# Fitting a nanobody to a single-stranded DNA-binding protein

Exposed strands and a neighbouring helix pose a double chemical problem for a binder. Polar backbone groups need hydrogen-bond partners to replace the water they lose, while nonpolar side chains need a close-fitting cover. The site here belongs to a single-stranded DNA-binding protein from Gammaproteobacteria, and the binder is a 124-residue nanobody.

Target sequence: MAQRGVNKVILIGTLGQDPEIRYIPNGGAVGRLSIATNESWRDKQTGQQKEQTEWHKVVLFGKLAEIASEYLRKGSQVGTVANSR

Starting nanobody: QVQLVESGGGSVQAGGSLRLSCAASGSISSDYLMAWFRQAPGKGREGVAVINDEQHYKDAVKGRFTISQDNAKNTLYLQMNSLKPEDTAMYYCAALNLDEGLFVLFNPAFYDYWGQGTQVTVSS

All structures and binding outcomes are predictions from modelled interfaces, not measurements. Numbering is sequential along each chain rather than by an antibody scheme, and residues belong to the binder unless marked as the target's.

Initially, the CDR3 loop forms the interface. G101, F103 and L105 pair backbone to backbone with target strand residues V81, G79 and Q77, respectively. L102 lies among target L60, I67, A68, L72 and V78, while A109 and F110 meet the target's helix. Each step is compared with the working design, the best so far.

## Step 1: L98→V + G101→S

Problem. Is complex formation predicted to be favoured or disfavoured by L98→V + G101→S in CDR3?

Solution. Strongly disfavoured, so the starting design stays. L98 normally makes a backbone hydrogen bond to target K8, and G101 pairs with target V81. The variant has no reliable placement. Valine's branch or serine's added side chain may strain the loop, but their effects cannot be separated.

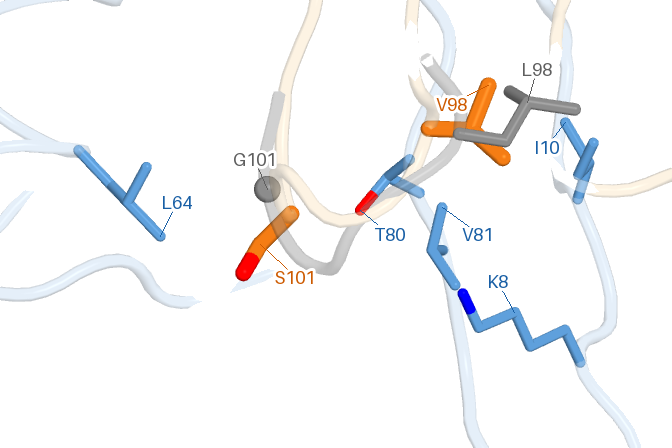
L98→V + G101→S near target K8 and V81, with old side chains gray, new ones orange and target residues blue. Here and below, any dashes link polar atoms that lie close in one sampled model; a bond that most other predictions lack is treated as absent in the text.

## Step 2: D99→S + E100→N + F106→H

Problem. Explain what the CDR3 edits D99→S + E100→N + F106→H do to predicted binding.

Solution. They impair it and are dropped. D99 grazes target K8 and V81, E100 grazes target V81 through N83, and F106 rests on target Q77. The variant's position is uncertain. Losing two negative charges, one near a lysine, could matter, as could the smaller, more polar ring.

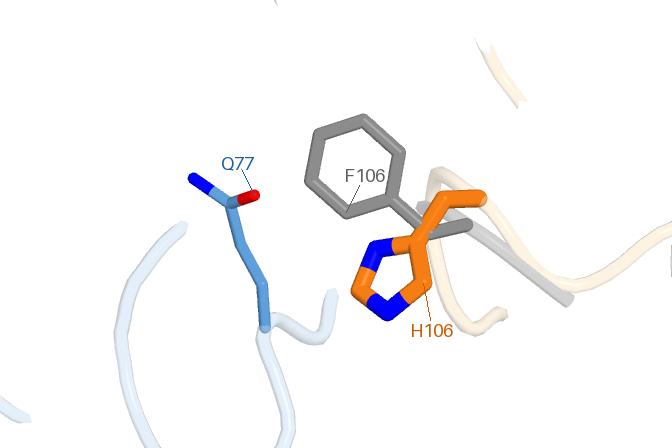
F106→H beside target Q77.

## Step 3: L102→H + L105→D + F110→L

Problem. Is predicted binding impaired by L102→H + L105→D + F110→L in CDR3?

Solution. Yes, severely, and the edits are discarded. L102 fills a nonpolar pocket, L105 covers target I12, Q77 and V78, and F110 covers target I67 and Y71. No dependable complex emerges. Burying polar histidine and charged aspartate is probably costly, and the lost ring may add to the cost.

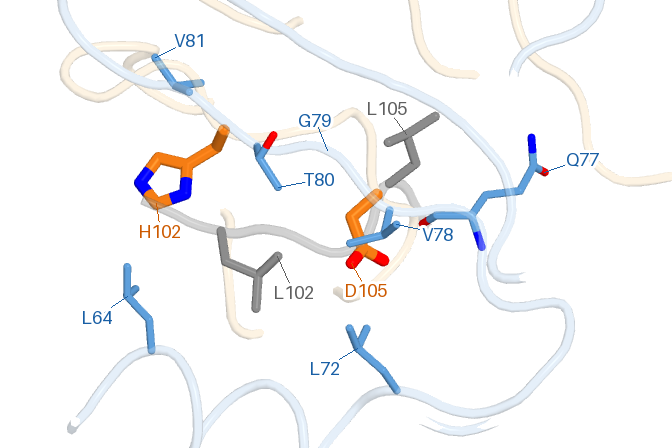
L102→H + L105→D, laid onto the earlier design's pose, with target L64, L72 and Q77 through V81.

## Step 4: A109→V

Problem. Does A109→V in CDR3 favour or disfavour the modelled complex?

Solution. It favours it, and V109 joins the working design. Both alanine and valine lie against target Y71, but valine's two extra methyl groups plausibly cover more of that ring. The gain comes even though F103 loses its packing against target V81.

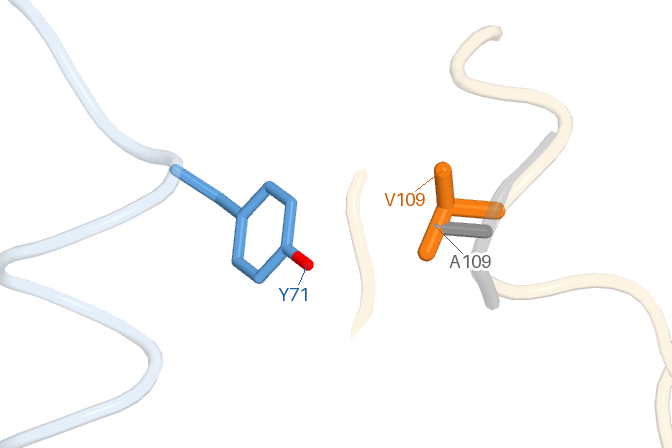
A109→V beside target Y71.

## Step 5: S30→D + D99→I + G101→S

Problem. What happens to predicted binding with S30→D in CDR1 and D99→I + G101→S in CDR3?

Solution. It weakens, so the working design stands. S101 keeps the pairing with target V81 and adds a backbone hydrogen bond to target T80. I99 only brushes target K8, and D30 loses serine's faint contact with target R4. L102 trades target V78 for L64, F103 leaves target I12, and F106 leaves target Q77. The disturbed packing seems to outweigh the new bond.

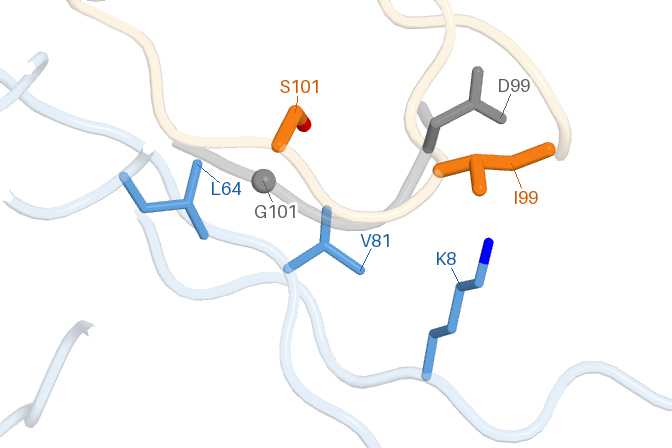
D99→I + G101→S near target K8, L64 and V81.

## Step 6: N52→D + G101→R

Problem. Is binding expected to suffer from N52→D in CDR2 with G101→R in CDR3?

Solution. Yes, greatly, and neither is kept. N52 lightly touches target I12, and G101 pairs with target V81. The model cannot place the variant with confidence. Arginine may crowd the paired backbones, while aspartate would bring charge near a nonpolar side chain.

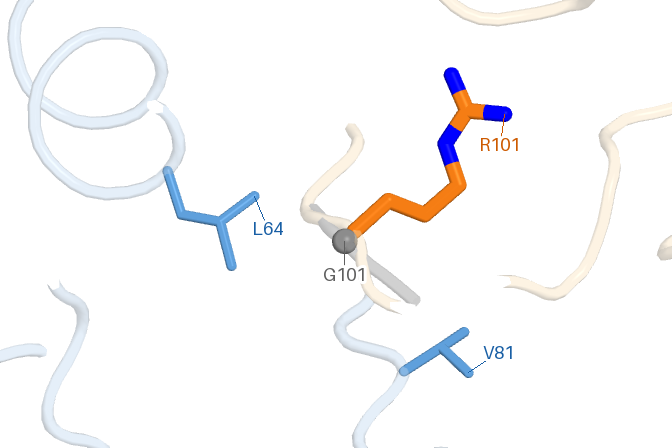
G101→R near target L64 and V81.

## Step 7: D99→N + F110→Y

Problem. Is the predicted complex favoured or disfavoured by D99→N + F110→Y in CDR3?

Solution. Heavily disfavoured, and the pair is set aside. D99 skims target V81, while F110 sits against target I67 and Y71. These modest chemical changes leave no trustworthy pose. Tyrosine's hydroxyl may lack room or a partner, though the lost charge at 99 could also contribute.

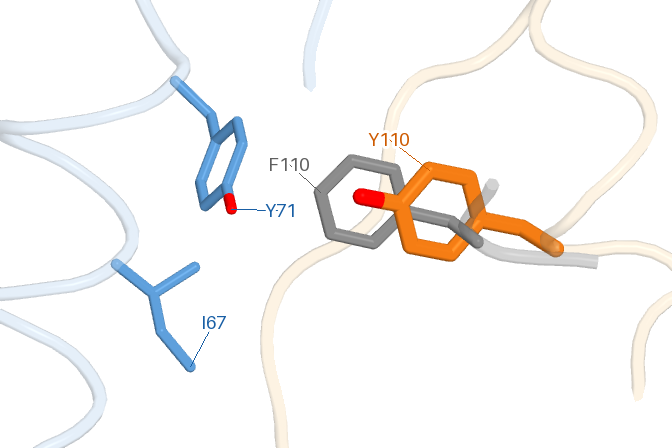
F110→Y beside target I67 and Y71.

## Step 8: F106→H + F110→V

Problem. Explain how F106→H + F110→V in CDR3 affect predicted binding.

Solution. They impair it sharply and are rejected. One phenylalanine covers target Q77, the other target I67 and Y71. The variant's placement is unresolved, perhaps because histidine and valine each offer less nonpolar surface than the ring they replace.

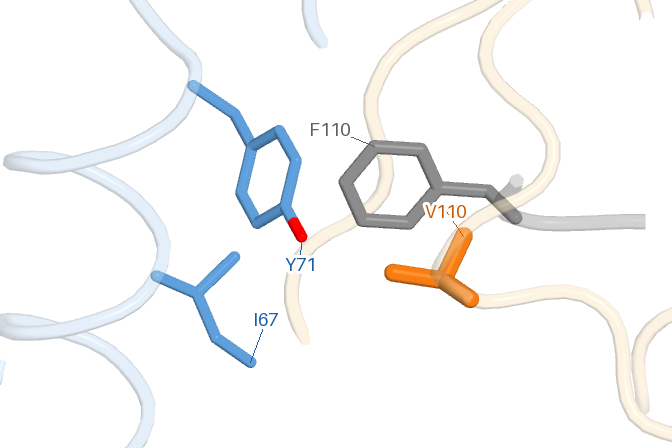
F110→V beside target I67 and Y71.

## Step 9: S30→Q + E100→F + L105→V

Problem. Is modelled binding impaired by S30→Q in CDR1 with E100→F + L105→V in CDR3?

Solution. Yes, and the working design is unchanged. Q30 makes no lasting contact. F100 rests on target A82, which glutamate only grazed. V105 keeps leucine's contacts and adds target V78, while H56 gains a hydrogen bond to target Q77. However, L102 loses target L60 and L72, and F103 loses target I12. Gains at the margins apparently fail to repay a looser centre.

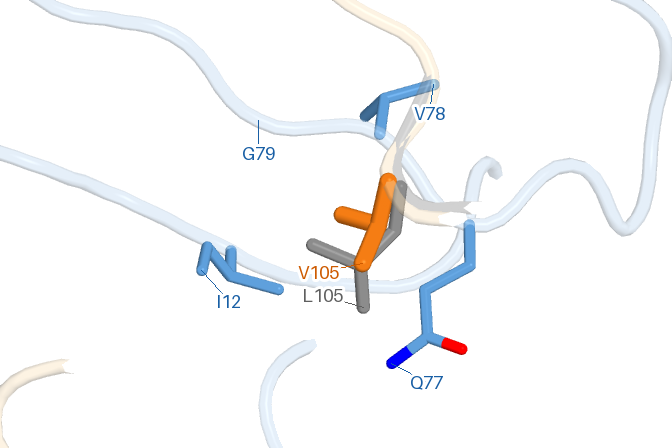
L105→V among target I12, Q77, V78 and G79.

## Step 10: G101→P

Problem. Does G101→P in CDR3 favour or disfavour complex formation in the model?

Solution. It strongly disfavours it, so glycine stays. G101 pairs with the backbone of target V81, whereas the proline variant finds no reliable pose. Proline lacks a backbone NH and restricts the chain's shape. Together with the serine and arginine variants, this suggests a need for a small, flexible residue.

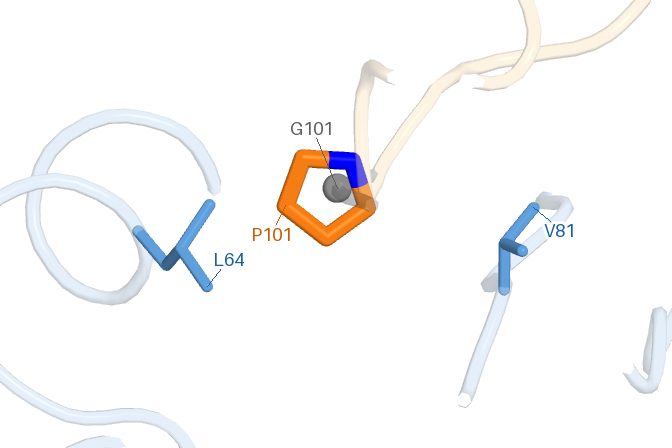
G101→P near target L64 and V81.

## Step 11: F103→L

Problem. Explain what F103→L in CDR3 does to predicted binding.

Solution. It greatly impairs binding, and F103 is retained. The ring lies over target I12 and G79 while its backbone pairs with the latter. With leucine, the complex is poorly defined. Glycine leaves an open patch on a strand, which a flat ring probably covers better than a branched chain.

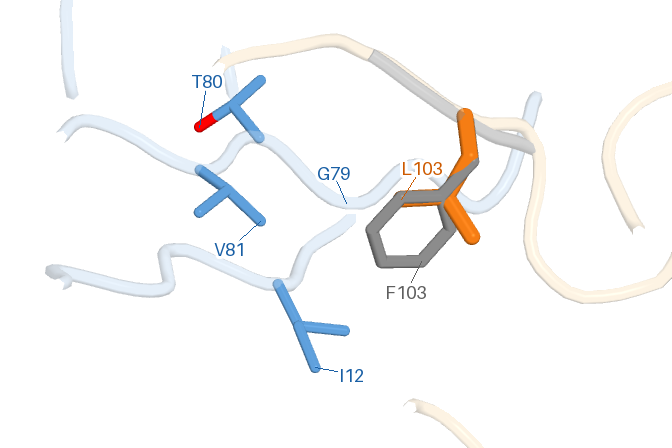
F103→L near target I12, G79, T80 and V81.

## Step 12: G101→R + V109→I

Problem. Is predicted binding impaired by G101→R + V109→I in CDR3?

Solution. Yes, severely, and both are dropped. G101 pairs with target V81 and V109 meets target Y71, but the variant has no convincing placement. Arginine, shared with step 6, is the likelier cause, so this says little about isoleucine.

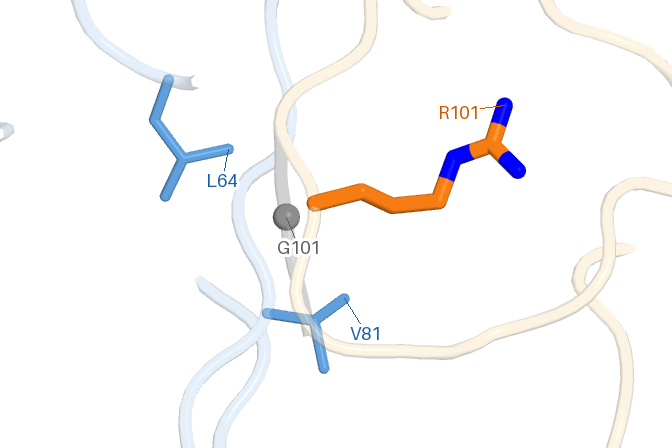
G101→R shown with target L64 and V81.

## Step 13: H56→W + Y57→W

Problem. Is complex formation predicted to be favoured or disfavoured by H56→W + Y57→W in CDR2?

Solution. Favoured, and both enter the working design. H56 only skims target I12 and Q77, whereas W56 settles against that isoleucine, plausibly burying more nonpolar surface. Neither tyrosine nor tryptophan at 57 makes steady contact, so the contacts do not reveal that edit's share.

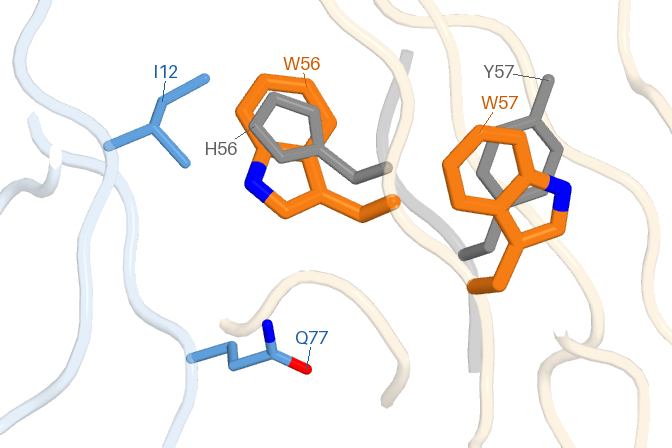
H56→W + Y57→W with target I12 and Q77.

## Step 14: N52→H + N107→H + V109→K

Problem. What do N52→H in CDR2 and N107→H + V109→K in CDR3 do to predicted binding?

Solution. They enhance it, and all are carried forward. H107 rests against target Y71, which asparagine only brushed. K109 keeps valine's contact with that ring, perhaps through its long hydrocarbon stem. Position 52 shifts its light touch from target I12 to I10. W57 takes over target I12 from W56, and E100 gains a hydrogen bond to target N83. Fuller coverage of the tyrosine may help, but no edit earns the credit alone.

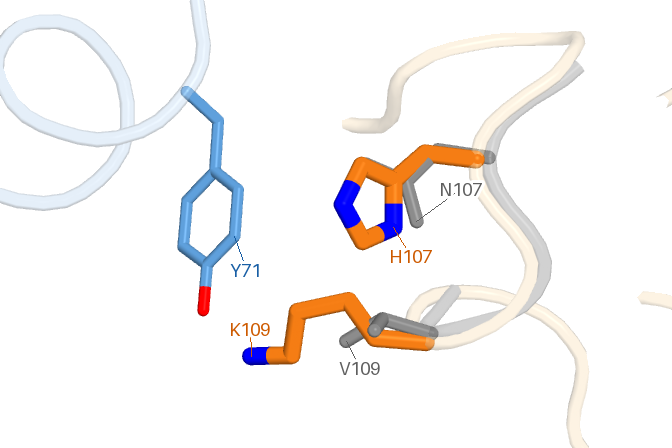
N107→H + V109→K beside target Y71.

## Step 15: L98→V + F110→Y

Problem. Is binding expected to be impaired by L98→V + F110→Y in CDR3?

Solution. Yes, greatly, and the working design stands. L98 now lies against target V81 as well as bonding to target K8, and F110 covers target I67 and Y71. The variant cannot be placed reliably. Valine's shorter reach and tyrosine's hydroxyl are both possible causes, as neither is tested alone.

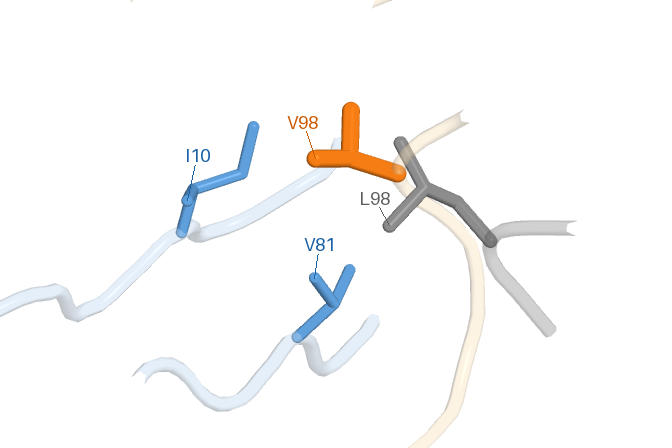
L98→V near target I10 and V81.

## Step 16: F110→L

Problem. Is the modelled complex favoured or disfavoured by F110→L in CDR3?

Solution. Strongly disfavoured, so F110 stays. Phenylalanine covers target I67 and Y71, but leucine holds no steady contact. E100 loses its bond to target N83, and L102 loses target V78. New contacts from F103 to target T80 and V81, and from V104 to target L72, do not compensate. With the valine and tyrosine variants, this suggests that the helix suits a fully nonpolar ring.

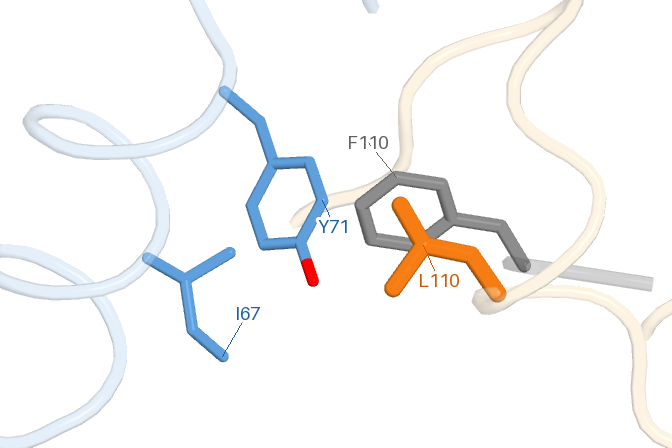
F110→L beside target I67 and Y71.

## The resulting design

The best design comes from step 14 and carries N52→H + H56→W + Y57→W + N107→H + A109→K relative to the start. Its predicted binding is far better than the starting nanobody's, though confidence in its interface is only moderate.

Final sequence: QVQLVESGGGSVQAGGSLRLSCAASGSISSDYLMAWFRQAPGKGREGVAVIHDEQWWKDAVKGRFTISQDNAKNTLYLQMNSLKPEDTAMYYCAALNLDEGLFVLFHPKFYDYWGQGTQVTVSS

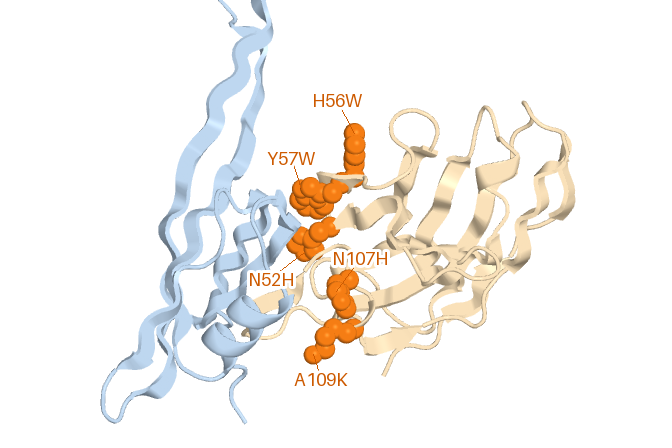
The whole final complex, with the target pale blue, the binder pale orange and side chains that differ from the start as orange spheres.

## What this target wants

The predictions favour a CDR3 that pairs its backbone with target Q77, G79 and V81 and places nonpolar side chains alongside. Single edits give the clearest support for phenylalanine at 103, over target I12 and G79, and at 110, against target I67 and Y71. They also favour glycine over proline at 101. Combined edits suggest keeping leucine at 98, 102 and 105, and phenylalanine at 106.

Predicted gains lie around this core: larger side chains at 107 and 109 against target Y71, and a CDR2 tryptophan over target I12. The models argue against side chains at 101, polar groups at 102 and 105, replacing either key phenylalanine, and new outer contacts that come at the expense of central packing.